# Designing a minibinder against a Demequina nicotinamide-nucleotide amidase

The target was nicotinamide-nucleotide amidase from Demequina.

Target sequence: MSPEAAAIIELAKRAGVTLATAESLTGGAVCEALVSVAGASAVVRGGIVAYHTEVKVGALGVSTLLIEREGPVAHSVAIAMARGALRLFGADVAVATTGVAGPEPHGGREPGTVVVAVVGPGPELVTTVYIEGNRDDVMHGAVAVALDHLTRALSSLDAR

Starting binder: MKRFNIILRFEPEDDDDDDDDEIEFIFLGSEKSAKKRAEKDLKEAKKEFPDKRVTVEVEEDDDN

Predicted starting complex, target first:
């Protein structure tokens, strides 16, 4: 159980909001970190692994033209994935991860390039992350940033 | 693996706007690699926005 994930569950409970995930390269590991916390079902609505582009389009409603124009690893695509998760799961806050775990480039981006987005009642939070290392390092680093971004978004709601 | 913030700042050449733009990236890795990435990003930004003064800063995220 991740201390960061436990804090996120508590923050979401205090703010009265529900959570969802839309993951690509992280393969469900963000959602797993959240659901591993006892009591997570009070706030976690669900998550989706949209690993292929057609799943981002079909399940999350990401525009085909957007992906063709910007590639699957872009701020706009990550935001659209997160908004798709809000709708799909009926959640208040969603986090999305998309990126290149490697070792091969993908979507015009180098291995270790990840975009993390959080959407909800507050301002959108979207960040490009460069992660040095092998596939495992990139995946775990992406999860850590996703949890960090959720914490930041939820803390800003609680401080109001 | 250490965490760094790479911050690009874009300042207009003109004196009429003090509303600077910032782009922030997160880098997870070594300090040497973070600085190398920052130099690459600075060079690319200067080419894309030749009419702006562009600077880069690398900050280690110190988690105490």
């Amino acid at each position: 159980m991740s201390p960061e994930a436990a804090a996120i569950i508590e923050l979401a409970k205090r703010a009265g909001v529900t959570l969802a995930t839309a993951e690509s390269l992280t393969g469900g590991a963000v959602c797993e970190a959240l659901v591993s916390v006892a009591g997570a079902s009070a706030v976690v609505r669900g998550g989706i692994v949209a690993y292929h582009t057609e799943v981002k389009v079909g399940a999350l409603g990401v525009s085909t033209l957007l992906i063709e124009r910007e590639g699957p690893v872009a701020h706009s695509v990550a935001i659209a994935m997160a908004r798709g998760a809000l709708r799909l799961f009926g959640a208040d806050v969603a986090v999305a991860t998309t990126g290149v775990a490697g070792p091969e480039p993908h979507g015009g981006r180098e291995p270790g390039t990840v975009v993390v987005a959080v959407v909800g009642p507050g301002p959108e939070l979207v960040t490009t992350v460069y992660i040095e290392g092998n596939r495992d390092d990139v995946m775990h680093g992406a999860v850590a940033v996703a949890l960090d971004h959720l914490t930041r978004a939820l803390s800003s709601l609680d401080a109001r | 693996m250490k965490r760094f913030n790479i911050i690009l700042r874009f300042e207009p050449e003109d004196d009429d706007d003090d509303d600077d733009d910032e782009i922030e990236f997160i880098f997870l890795g070594s300090e040497k690699s973070a600085k190398k990435r920052a130099e690459k990003d600075l060079k690319e930004a200067k080419k894309e926005f030749p009419d702006k003064r562009v600077t880069v800063e690398v900050e280690e995220d110190d988690d105490n």

All structures and binding outcomes here were predicted by computer, and none was measured.

## Step 1

E24P+S33T+R37I altered three binder residues. Glu24, on the second strand, had grazed the target's Thr127. In the first helix, Ser33 had hydrogen-bonded to target Glu132, while Arg37 had formed a salt bridge with Glu110 and leaned on Tyr130.

The variant ranked far worse than the starting design and could not be placed reliably on the target. Proline lacks a backbone NH and may have disturbed the strand, but the helix changes could also have been responsible.

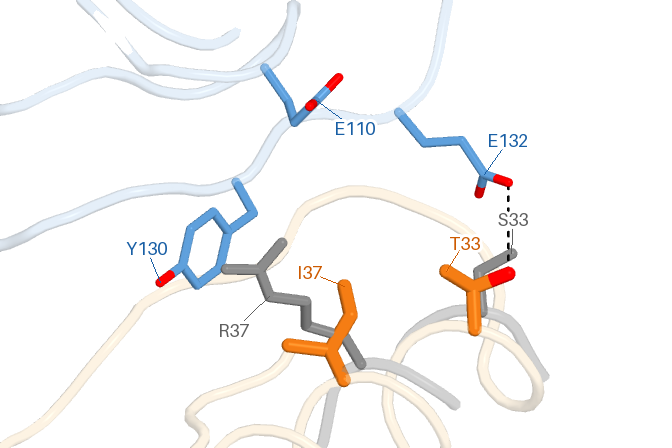
R37I and S33T near target Glu110, Tyr130 and Glu132, with old side chains in gray, new ones in orange and target residues in blue. The close-ups each come from a single predicted structure, whose polar contacts are dashed; the description keeps to bonds found in a majority of the models.

## Step 2

Next came R3W+F25D+D41N. The binder's Arg3, on the first strand, had paired with target Asp148. Its Phe25 had rested against Thr128 and Tyr130, and its helical Asp41 had just reached Tyr130.

The combination was predicted to be beneficial and became the incumbent. Trp3 lay across the target's helical Ala144, Val145 and Asp148. Asp25 and Asn41 kept their predecessors' contacts, and binder Phe27 gained one with Glu132. A broad ring covering small nonpolar side chains plausibly outweighed an exposed salt bridge, although no change was tested alone.

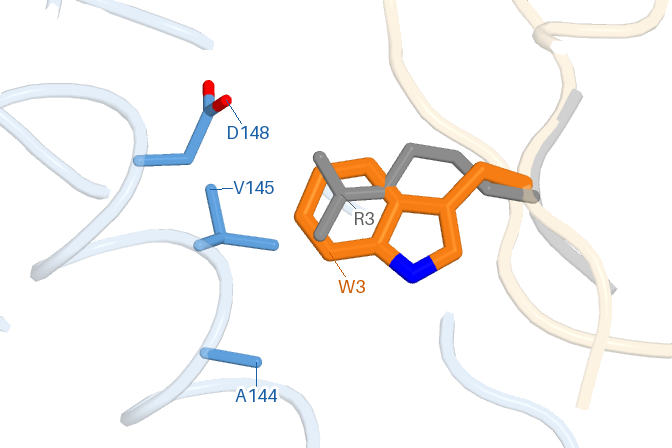
R3W beside target Ala144, Val145 and Asp148.

## Step 3

D25S+S33E replaced the binder's Asp25, which had touched target Thr128 and Tyr130, and Ser33, the hydrogen-bond partner of Glu132.

The pair was expected to reduce affinity sharply. Ser25 no longer reached Tyr130, Glu33 put its negative charge against Glu132, and binder Met1 lost Ile131. Repulsion between the glutamates was a likely contributor.

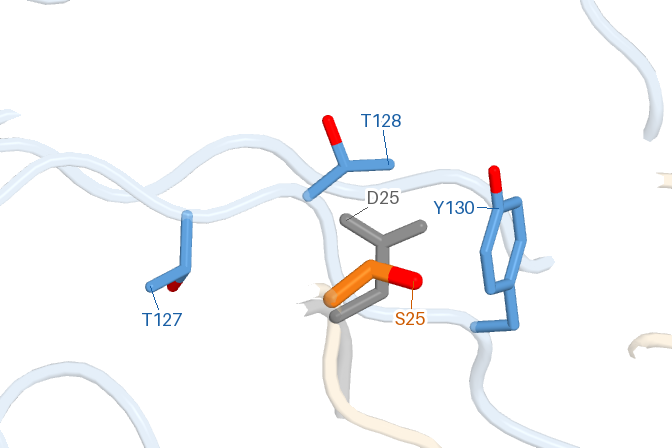
D25S with target Thr127, Thr128 and Tyr130.

## Step 4

In M1G+N41L, the binder's terminal Met1 had been lying against target Ile131 and Asp137, while Asn41 had only brushed Tyr130.

This design ranked far below the incumbent. Neither new residue held a consistent contact. Since glycine has no side chain to cover Ile131, losing the methionine seemed the likelier cause.

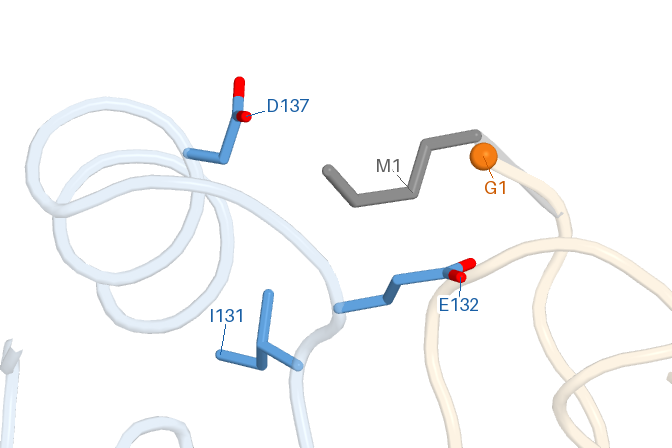
M1G near target Ile131, Glu132 and Asp137.

## Step 5

D25F+I26V+R37I restored the binder's original Phe25 in place of the aspartate beside target Thr128 and Tyr130. Ile26 had contacted Thr127 and Val129, with backbone hydrogen bonds to Thr128 and Tyr130. Arg37 had engaged Glu110 and Tyr130.

The changes were predicted to be strongly deleterious, and no dependable complex emerged. Valine may have underfilled the space at 26. R37I had also featured in step 1, however, so the cause remained ambiguous.

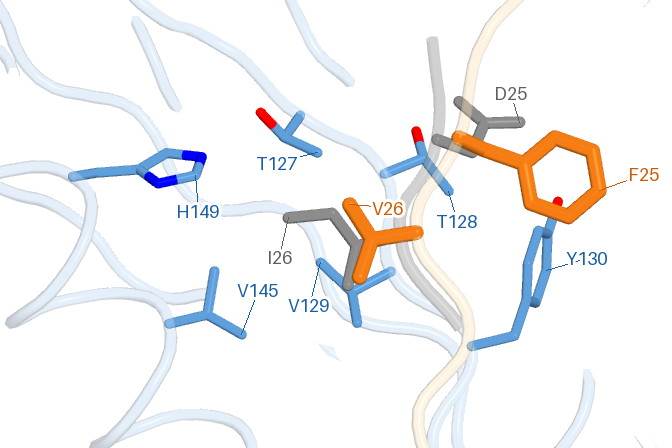
I26V and D25F among target Thr127, Thr128, Val129, Tyr130, Val145 and His149.

## Step 6

L28N+N41M changed the binder's Asn41, at the fringe of target Tyr130, and Leu28, on the second strand. The leucine's backbone had bonded to Tyr130 and Glu132, and the residue had nestled against Ile131 and Gly141.

The result ranked much worse, with its position on the target uncertain. A polar amide was probably a poor substitute for leucine in this nonpolar spot.

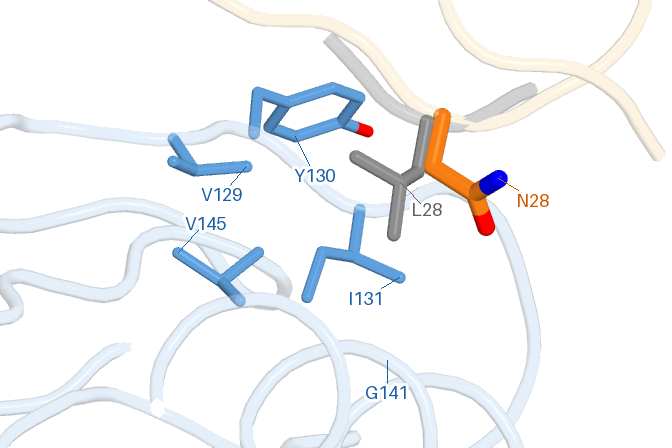
L28N facing target Val129, Tyr130, Ile131, Gly141 and Val145.

## Step 7

D25F+L28F+N41L put hydrophobic residues at three binder sites: Asp25 by target Thr128 and Tyr130, Leu28 by Ile131 and Gly141, and Asn41 at the edge of Tyr130.

The set was predicted to be deleterious. Phe25 kept the aspartate's contacts, Leu41 settled on Tyr130, and Phe28 kept its backbone bonds but lost Gly141. Binder Met1 traded Ile131 and Asp137 for Glu132, Trp3 shifted from Ala144 to Gly141, and Ile26 reached Val145. The rearrangement suggested that the ring at 28 had crowded its neighbours.

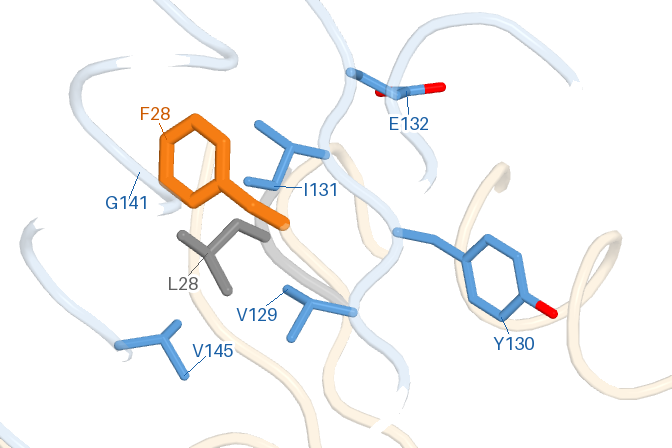
L28F with target Val129, Tyr130, Ile131, Glu132, Gly141 and Val145.

## Step 8

With M1E+I26S, polar residues replaced the binder's Met1, next to target Ile131 and Asp137, and Ile26, next to Thr127 and Val129.

A large drop in affinity was expected, and the binding mode was unresolved. Glu1 might have been repelled by Asp137, while serine would have left Val129 poorly covered.

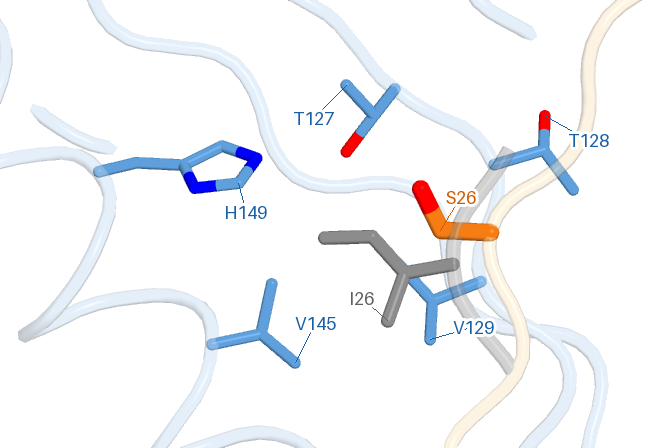
I26S near target Thr127, Thr128, Val129, Val145 and His149.

## Step 9

M1F+I26Q offered different side chains where binder Met1 had met target Ile131 and Asp137, and Ile26 had met Thr127 and Val129.

It ranked far worse and gave no trustworthy arrangement. Glutamine may have been too polar for Val129, or phenylalanine too rigid to stand in for methionine.

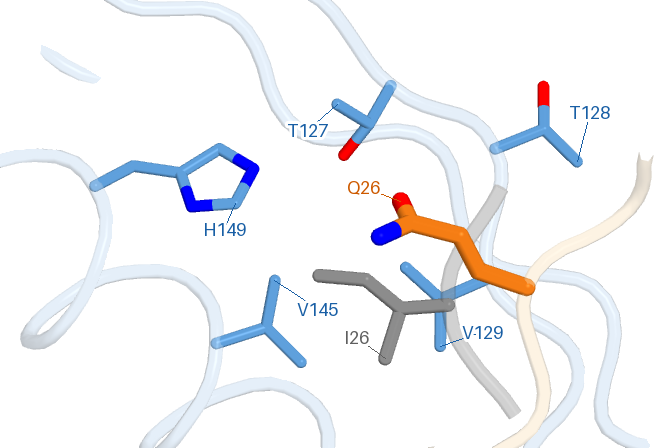
I26Q near target Thr127, Thr128, Val129, Val145 and His149.

## Step 10

D20A+R37Q changed the binder's Asp20, a loop residue with no lasting target contact, and Arg37, which had bridged to target Glu110 and leaned on Tyr130.

The pair was expected to enhance affinity and was carried forward as the incumbent. Ala20 stayed clear of the target, Gln37 kept Tyr130, and binder Asn41 now sat against that ring too. Both Arg37's and Lys40's salt bridges to Glu110 disappeared, so they were apparently dispensable. The shorter glutamine may have let the helix settle onto Tyr130, though removing a charge from the acidic loop could also have helped.

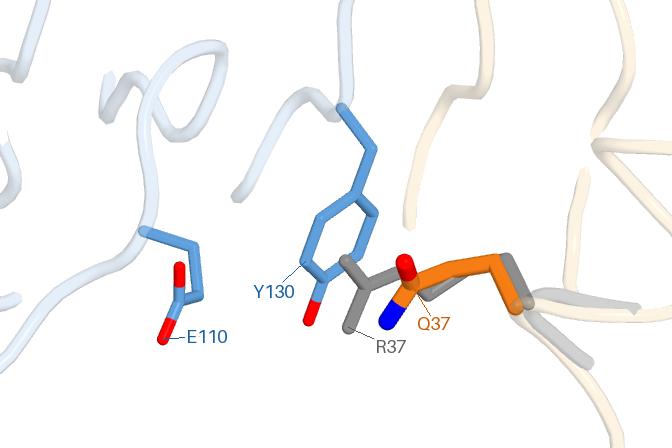
R37Q beside target Glu110 and Tyr130.

## Step 11

M1Y+F27I+S33K involved the binder's Met1, on target Ile131 and Asp137; Phe27, on Tyr130 and Glu132; and Ser33, bonded to Glu132.

The prediction was strongly deleterious. Tyr1 left Ile131 and only skimmed Glu132, Asp137 and Gly141. Ile27 retained just Tyr130, and binder Trp3 lost Ala144. Lys33 touched Glu132 without forming a salt bridge, so its opposite charge apparently did little to offset the looser fit.

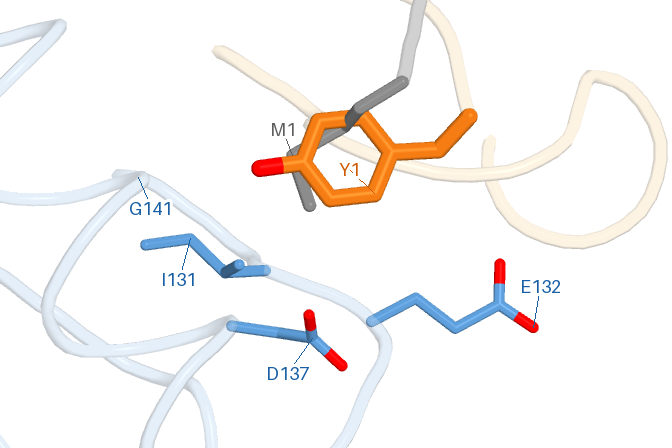
M1Y with target Ile131, Glu132, Asp137 and Gly141.

## Step 12

L28E+Q37V replaced the binder's Leu28, by now enclosed by target Val129, Ile131 and Gly141, and Gln37, which had rested on Tyr130.

The variant fell far down the ranking and could not be docked with confidence. Burying a carboxylate among nonpolar residues was probably costly, though Val37 may have contributed.

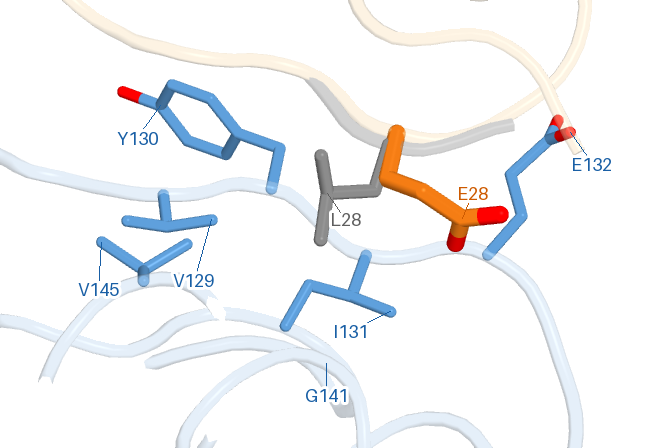
L28E facing target Val129, Tyr130, Ile131, Glu132, Gly141 and Val145.

## Step 13

In W3F+E24H+S30N, binder Trp3 had covered target Ala144, Val145 and Asp148. Glu24 had grazed Thr127, and Ser30, in a loop, had made a backbone hydrogen bond to Glu132.

This design ranked worse. His24 and Asn30 preserved the old contacts, but Phe3 fell short of Asp148. That hinted that tryptophan's larger surface mattered.

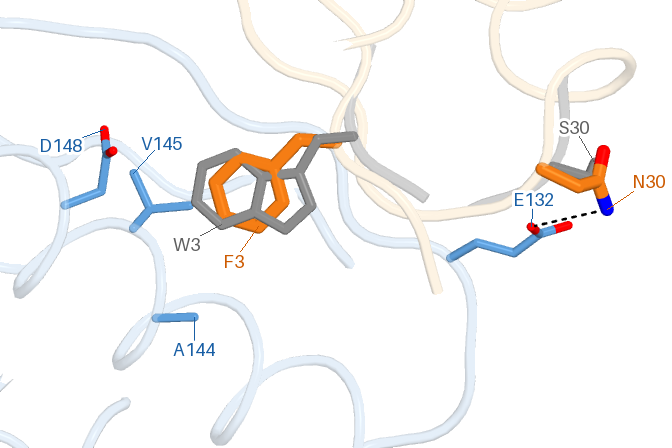
W3F and S30N with target Glu132, Ala144, Val145 and Asp148.

## Step 14

D25T+F27M+S30D altered the binder's Asp25, against target Thr128 and Tyr130; Phe27, against Tyr130 and Glu132; and Ser30, bonded through its backbone to Glu132.

Predicted affinity was greatly reduced, and no convincing complex formed. Asp30 could have repelled Glu132, and flexible methionine may have covered Tyr130 less well than a ring.

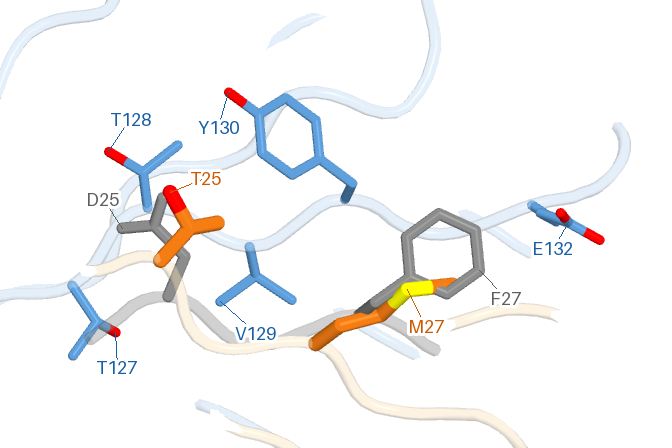
D25T and F27M near target Thr127, Thr128, Val129, Tyr130 and Glu132.

## Step 15

I26E+L28A+N41V changed binder Ile26 and Leu28, which together had covered target Thr127, Val129, Ile131 and Gly141, and Asn41, beside Tyr130.

The trio ranked much worse. The backbone bonds survived, and Val41 still touched Tyr130. Glu26 gained a salt bridge to target Arg152 but lay near the similarly charged Asp148, while Ala28 lost Val129 and Gly141. Binder Trp3 also lost Ala144 and Asp148, and Phe27 lost Glu132. Strand pairing and a new ion pair seemingly could not replace nonpolar packing.

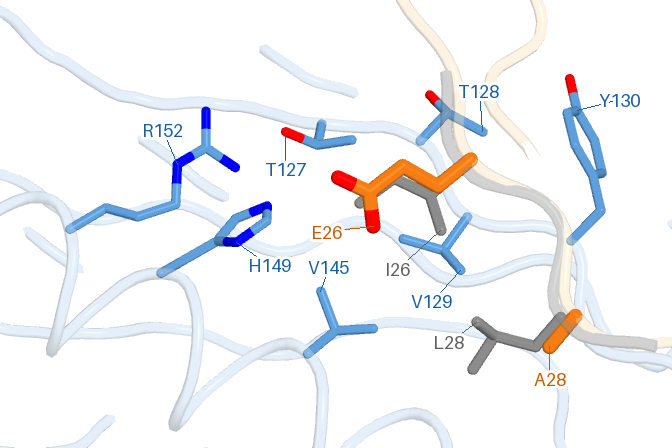
I26E and L28A with target Thr127, Thr128, Val129, Tyr130, Val145, His149 and Arg152.

## Step 16

M1K+I26H+L28V replaced the binder's Met1, on target Ile131 and Asp137; Ile26, on Thr127 and Val129; and Leu28, on Val129, Ile131 and Gly141.

The changes were predicted to be highly deleterious. Lys1 formed a salt bridge with Asp137 and bonded to the Glu132 backbone, but left Ile131. His26 kept the isoleucine's contacts, whereas Val28 lost Val129 and Gly141. Added polar bonds again appeared unable to compensate for thinner hydrophobic cover.

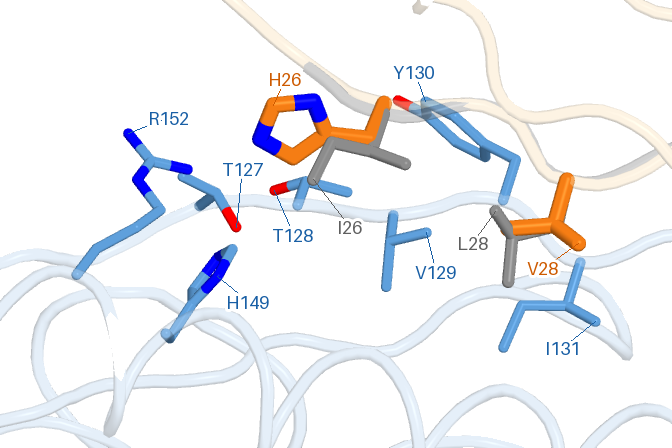
I26H and L28V with target Thr127, Thr128, Val129, Tyr130, Ile131, His149 and Arg152.

## The final design

The best design was the incumbent from step 10, carrying R3W+D20A+F25D+R37Q+D41N. It ranked far better than the start, with a confidently predicted interface.

Final binder: MKWFNIILRFEPEDDDDDDADEIEDIFLGSEKSAKKQAEKNLKEAKKEFPDKRVTVEVEEDDDN

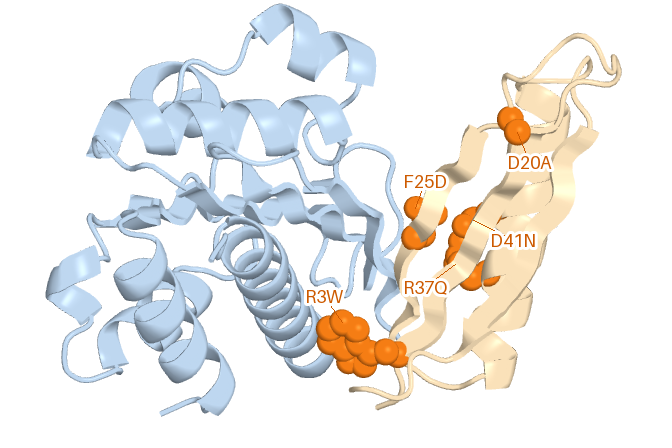
The final complex, with the target pale blue, the binder pale orange and side chains that differ from the start as orange spheres.

## What this target wants

The predictions favored a binder strand paired with the target's Thr128 to Glu132 segment, through the backbones of binder residues 26 and 28. They favored Ile26 and Leu28 over target Val129 and Ile131, flexible Met1 on Ile131, and a broad Trp3 across Ala144, Val145 and Asp148. The best design surrounded target Tyr130 with Asp25, Phe27, Gln37 and Asn41, and presented small, neutral Ser30 and Ser33 to Glu132.

The predictions argued against polar, smaller or aromatic replacements at binder positions 1, 26 and 28, acidic residues near target Glu132, and trading nonpolar contact for salt bridges. Every step combined changes, so these single-position preferences remained inferences.